The target is a two-component response regulator from Erythrobacteraceae.

Target sequence: MRAIIVEDEFLAAIHAESVLERCGVQVIGTAEDMEGALALSDERPNLALVDLNLRDGFTGPAIGSSLARTGVEIVFVTANPSQLEGCNEFASPVIEKPIDEQLLVDTVERIKRQAKPTSQAY

Starting binder sequence: MTAGARALREFERRGQFEVDGRSPLSDEERRQAIEFVREIDDAEAAEEFLRLLRRRIERRAAQ

Predicted structure:
């Protein structure tokens, strides 16, 4: 599984990357705004961890919707989950910051189980 | 001294906060990283954090 992290807070991005790597998820890049996130989408990630408030403002929900339309699994990570009310088009999972490591692991493992109808299915 | 504090000392000695004489992290980001890693008791966790920190520093310098 290949992930991107869209997060402008330095330690939060490193922390999230550490947890994902322990889950066997390869982090292929990190971005701090919409432009960076969309550029990384060309690398064909399967998973994106997306913060709501980024260096270019409140662009996380739009980033999440754009990536989800292409089949990327989205997990929102935010200090303020209420900001997603009415903005979570695909009902993506939401994890409140600071990241509970076990909650992120459990969420990713659930996504992995749900994503198995790929080329691995014979 | 924690395993994180020891690993941080070596990280600084090797100049790993810098790329080609530049310091890609802000003063605040550097301070946050230092404070965080110093509290890590587990040597493998400290080395993992510093590996990821170096990777991010290098990515930023390449932009």
């Amino acid at each position: 599984m290949r992930a991107i992290i869209v997060e402008d807070e330095f330690l939060a991005a490193i922390h999230a990357e550490s947890v994902l790597e322990r889950c066997g998820v390869q982090v292929i890049g990190t971005a701090e705004d919409m432009e960076g996130a969309l550029a990384l989408s060309d690398e064909r990630p399967n998973l994106a961890l997306v913060d709501l408030n980024l260096r270019d403002g409140f662009t996380g929900p739009a980033i999440g919707s754009s990536l989800a339309r292409t089949g990327v699994e989205i997990v929102f990570v935010t200090a303020n989950p209420s900001q997603l009310e009415g903005c979570n088009e695909f009902a993506s999972p939401v994890i409140e910051k600071p990241i509970d490591e076990q909650l992120l692991v459990d969420t990713v493992e659930r996504i992995k189980r749900q994503a198995k109808p790929t080329s691995q299915a014979y | 001294m924690t395993a994180g504090a020891r690993a941080l000392r070596e990280f600084e000695r090797r100049g790993q906060f810098e790329v080609d004489g530049r310091s890609p992290l802000s003063d605040e980001e550097r301070r946050q990283a230092i404070e965080f890693v110093r509290e890590i008791d587990d040597a493998e966790a400290a080395e993992e954090f510093l590996r990821l920190l170096r990777r991010r520093i290098e990515r930023r310098a390449a932009q």

All structures and effects on binding described here are computed estimates, and none has been tested by experiment.

With Q32N in the binder's second helix, predicted affinity decreases relative to the starting design. Q32 rests against target L11, whereas the asparagine variant cannot be placed reliably on the target. Asparagine keeps the amide but is one methylene shorter, so reach may matter here.

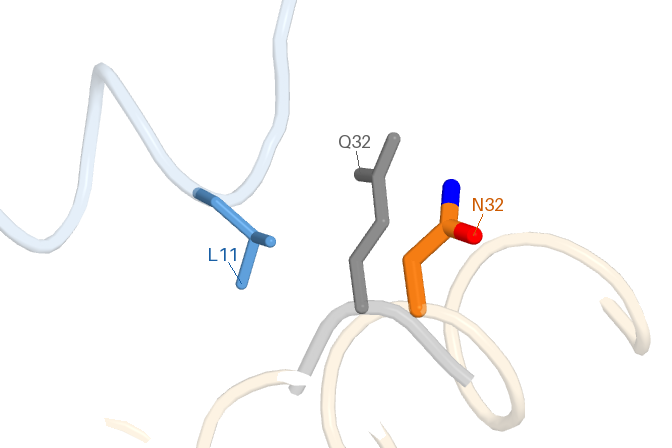
Binder substitution Q32N beside target L11, with the old side chain in gray, the new one in orange and the target residue in blue. The close-ups each come from a single predicted structure, whose polar contacts are dashed; the discussion ignores those that don't recur across predictions.

In silico, F36H, also in the second helix, should raise affinity. Both rings pack against target L11, so the contacts do not account for the gain. Histidine stays flat and aromatic while being smaller and more polar, which may suit this spot. The variant becomes the current lead.

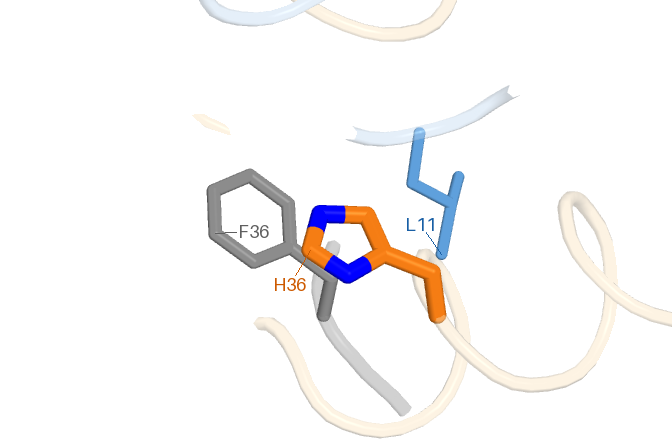
Binder substitution F36H with target L11.

Given R59Q in the third helix, modeled binding drops. R59 forms a salt bridge with target E17 and a hydrogen bond to the backbone of target V27. Glutamine trades both for a hydrogen bond to target T30, and binder E48 now lies near the similarly charged target E21. A neutral amide seems a poor substitute for a cation on this acidic surface.

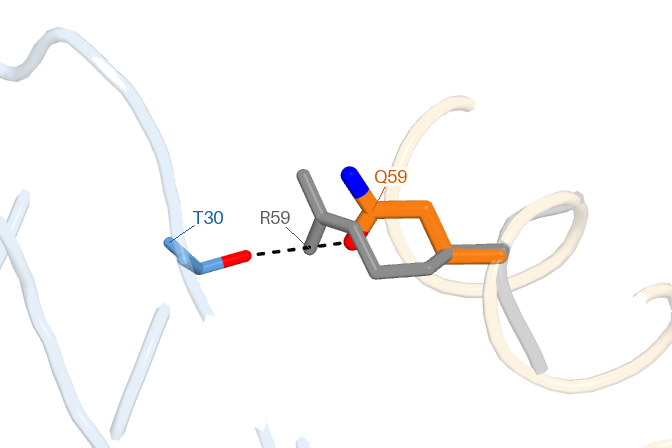
R59Q with target T30, the old binder laid onto the new pose.

Predicted affinity decreases sharply following R55F in the same helix. Binder R55 pairs with both E17 and E21 of the target, and with phenylalanine no dependable pose emerges. The likely cause is that a nonpolar ring offers nothing to either carboxylate.

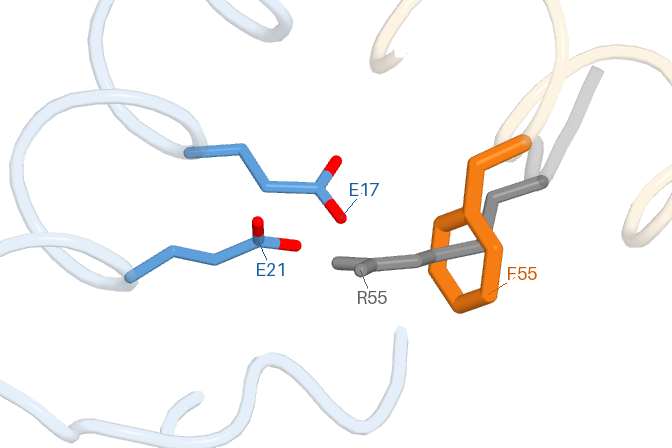
R55F with target E17 and E21.

In silico, R55K should raise affinity. Lysine keeps both salt bridges and adds a hydrogen bond to the backbone of target V27, although binder E48 loses its hydrogen bond to target S18. Together with the phenylalanine result, this suggests that the position needs a positive charge and that lysine's compact tip fits better. The variant, carrying F36H and R55K, is now the current lead.

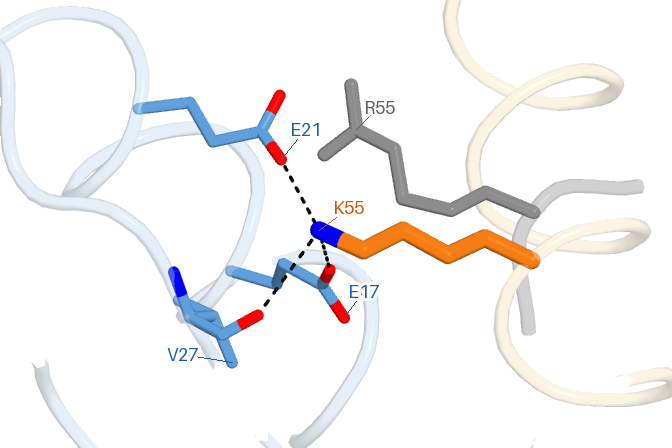
R55K with target E17, E21 and V27.

With H36E, computed binding drops steeply. Glutamate still lies against target L11, but binder R56 loses its packing on target I14. Replacing a ring with a carboxylate beside a leucine plausibly carries a cost, since the charge is partly shielded from water.

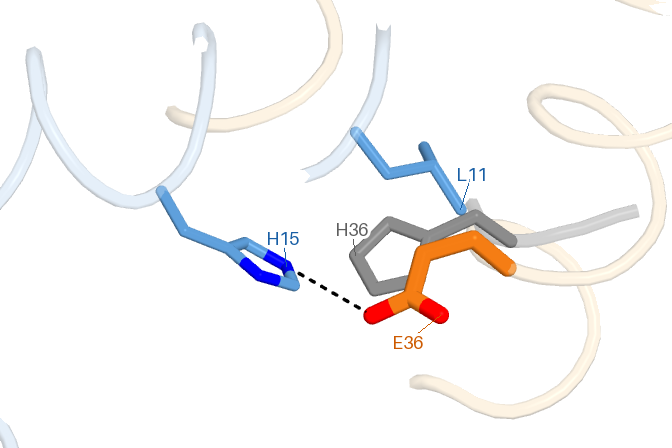
H36E with target L11 and H15.

Following E29Y in the second helix, predicted affinity falls far below that of the current lead. Binder E29 packs against target F10, presumably through its methylene groups. Tyrosine might seem a natural partner for that ring, yet the variant has no well-defined pose, leaving it unclear whether shape or lost charge is responsible.

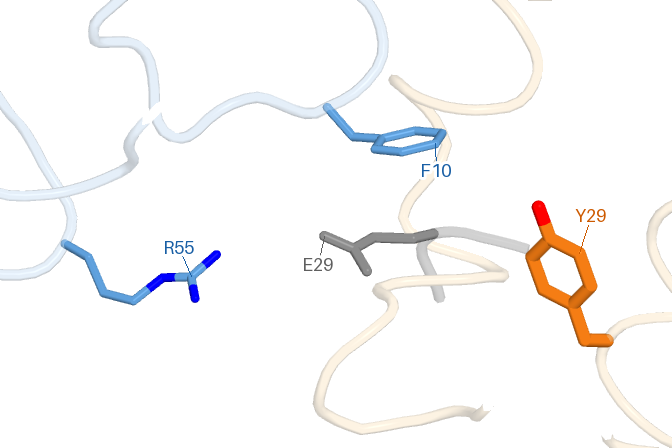
E29Y with the target's F10 and R55, the variant laid onto the earlier design's pose.

In silico, R9A should leave affinity about the same. Neither arginine nor alanine makes lasting contact with the target from this position in the first helix, which is consistent with the small effect. The current lead keeps R9.

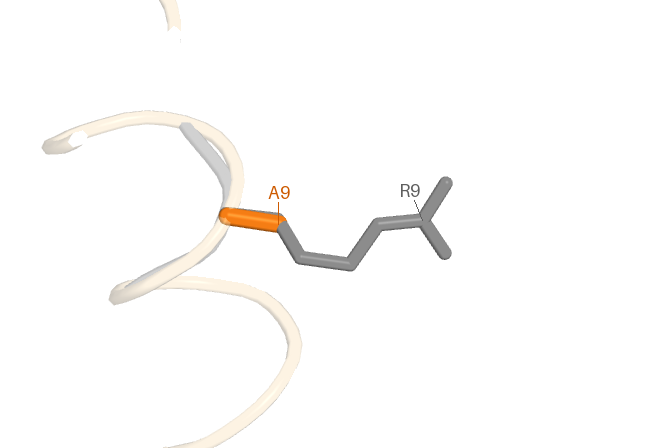
R9A, with no target residue close enough to be drawn.

Given E39S, modeled binding stays roughly level. This position shares a helix with binder Q32 and H36, but neither glutamate nor serine engages the target steadily, so its charge appears dispensable. The substitution is not carried forward.

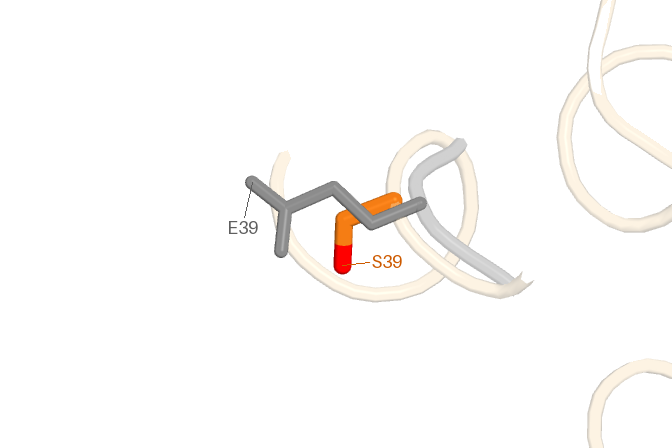
E39S, with no target residue near enough to show.

Predicted affinity decreases greatly with F49Y in the third helix. F49 packs against target L11 and I14, and the tyrosine variant cannot be positioned with confidence. The only addition is a hydroxyl group, which probably lacks room or a hydrogen-bonding partner among these aliphatic side chains.

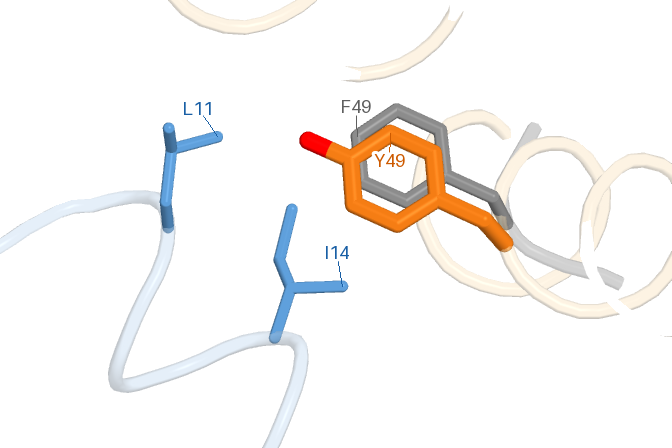
F49Y with target L11 and I14.

In silico, E29A should lower affinity substantially. Alanine removes most of the side chain that meets target F10, and again no reliable pose is found. Since both a larger and a smaller neutral residue fare badly, glutamate's length, its charge or both appear to matter.

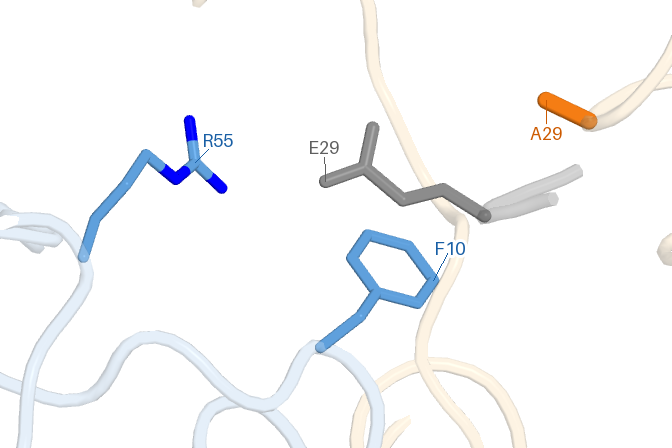
E29A with the target's F10 and R55, the variant superposed on the earlier design's pose.

With R51N in the third helix, computed binding drops. R51 forms a salt bridge with target E21, while the short, neutral asparagine makes no persistent target contact. Binder R56 also loses its packing on target I14. Target E21 thus seems to benefit from a second cationic partner alongside binder K55.

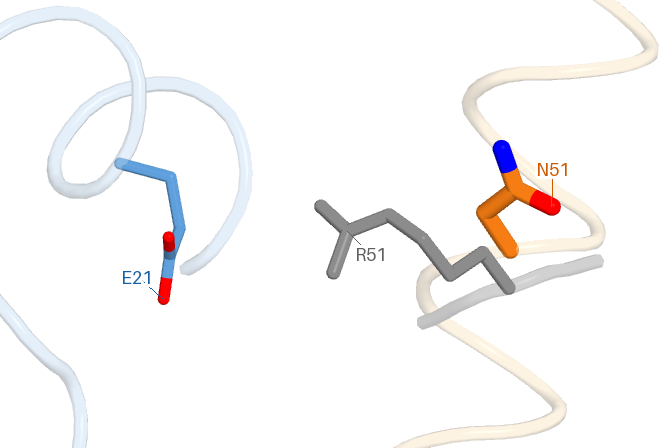
R51N with target E21.

Predicted affinity decreases when Q32N is made again, now in a lead carrying F36H and R55K. This time the asparagine can be placed, and it only grazes target L11, where glutamine packs against it. Binder E48 regains its hydrogen bond to target S18, but binder R56 comes away from target I14. Two backgrounds now support the inference that position 32 needs glutamine's length.

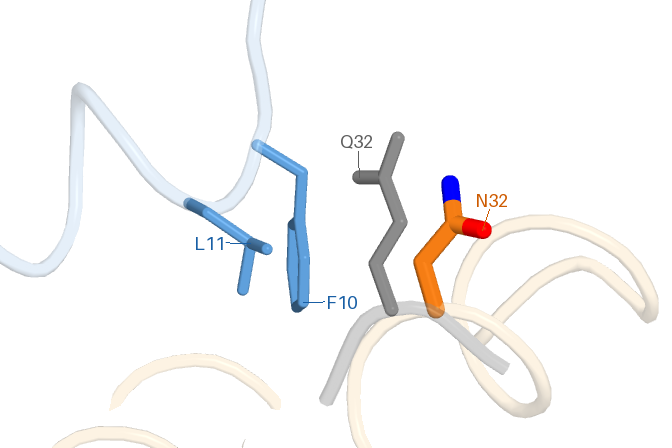
Q32N with target F10 and L11.

In silico, E48Q in the third helix should not appreciably alter affinity. In the current lead, binder E48 sits near the negative charge of target E21. Glutamine removes that repulsion but only brushes target S18. The charge seems to matter little on balance, and E48 is retained.

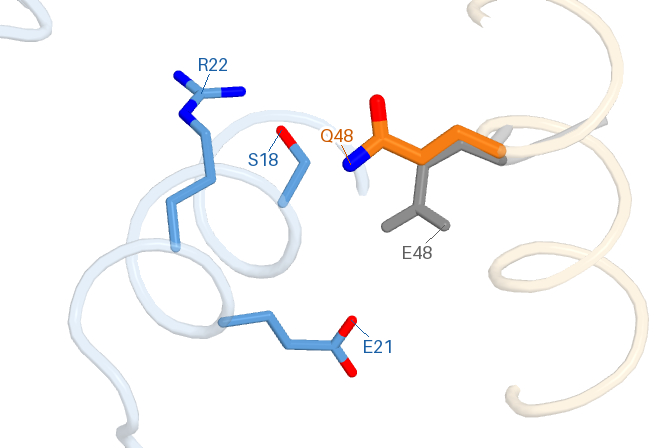
E48Q with target S18, E21 and R22.

Given P24Y, in the loop before the second helix, modeled binding rises. Neither proline nor tyrosine holds a steady contact with the target, so the contacts leave the gain unexplained. An indirect effect is possible, because removing proline frees the backbone next to binder L25, which packs on target F10 in the starting design. P24Y joins the current lead.

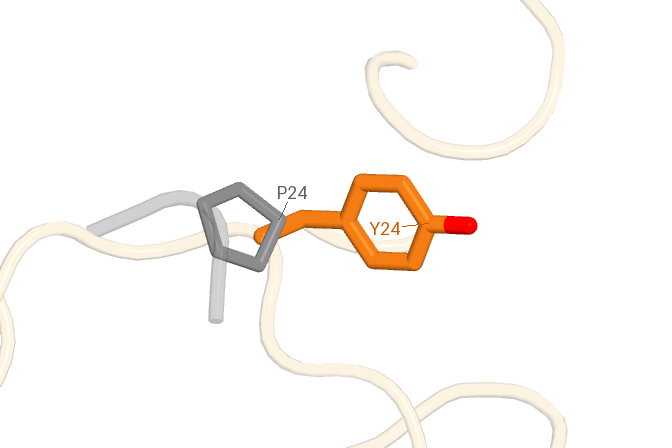
P24Y, with no target residue within drawing range.

Predicted affinity increases following L52I in the third helix. Leucine packs against target I14, E17 and S18, and isoleucine keeps all three while adding target E21. Binder K55 also comes to pack on that glutamate, though it gives up its salt bridge with target E17. Moving the branch point toward the backbone apparently improves the fit to the target helix, and L52I is carried forward.

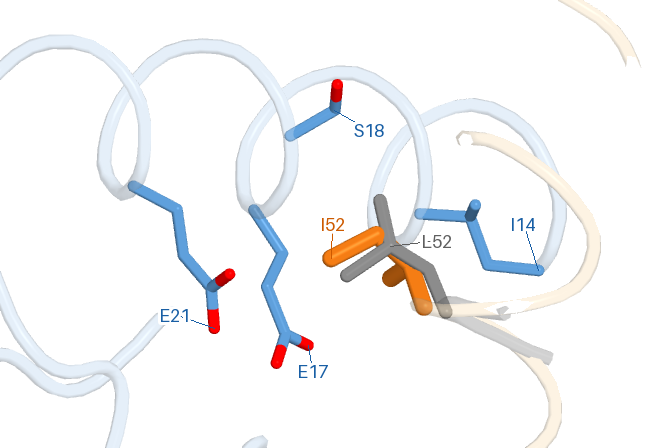
L52I with target I14, E17, S18 and E21.

In silico, H36L should lower affinity markedly. Leucine still packs against target L11, and binder R56 even gains a salt bridge with target E32, so the contacts do not explain the loss. Comparing phenylalanine, histidine, glutamate and leucine suggests that position 36 favors a flat ring and that hydrophobicity alone is not enough.

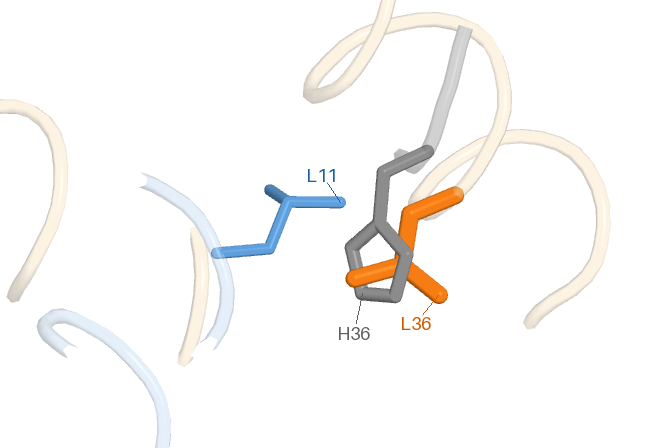
H36L with target L11.

With E48N, computed binding drops. In the current lead, E48 packs against target S18 and forms a hydrogen bond to it, whereas asparagine has no stable target contact. Binder I52 and K55 both lose their packing on target E21 as well. Because glutamine was tolerated in an earlier lead, length is a likelier explanation than charge, and E48 stays.

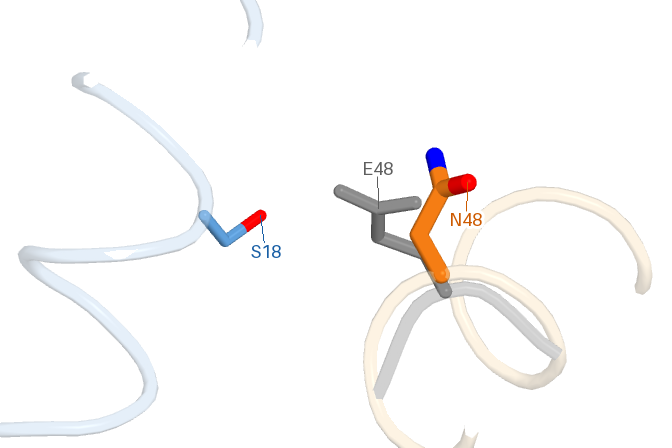
E48N with target S18.

The best design overall carries P24Y, F36H, L52I and R55K. It is predicted to bind far better than the starting design, through a confidently modeled interface.

Final binder sequence: MTAGARALREFERRGQFEVDGRSYLSDEERRQAIEHVREIDDAEAAEEFLRILRKRIERRAAQ

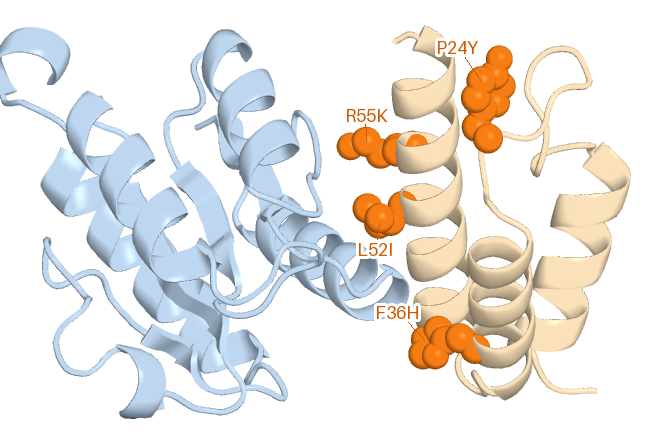
The whole final complex, with the target in pale blue, the binder in pale orange and the side chains that differ from the start as orange spheres.

The predictions favor a binder that covers the target's nonpolar F10, L11 and I14 with closely fitted side chains. Binder L25, E29 and L53 meet target F10, with glutamate preferred over tyrosine or alanine at position 29. Against target L11, the models favor glutamine's reach at binder position 32 and a ring at 36, best of all histidine among the residues tried. Binder F49 spans target L11 and I14, while isoleucine at 52 lies along target I14, E17, S18 and E21.

At the acidic part of the site, the predictions favor long, positively charged side chains: binder R51 and K55 pair with target E21, and binder R56 and R59 with target E17. Binder position 48, beside target S18, appears to suit the length of glutamate or glutamine. Away from direct contact, tyrosine is preferred to proline at binder position 24, and the substitutions at 9 and 39 make little difference. The changes to avoid in the binder, according to these models, are removing the positive charge at 51, 55 or 59, shortening 32 or 48, putting glutamate or leucine at 36, and adding a hydroxyl to F49.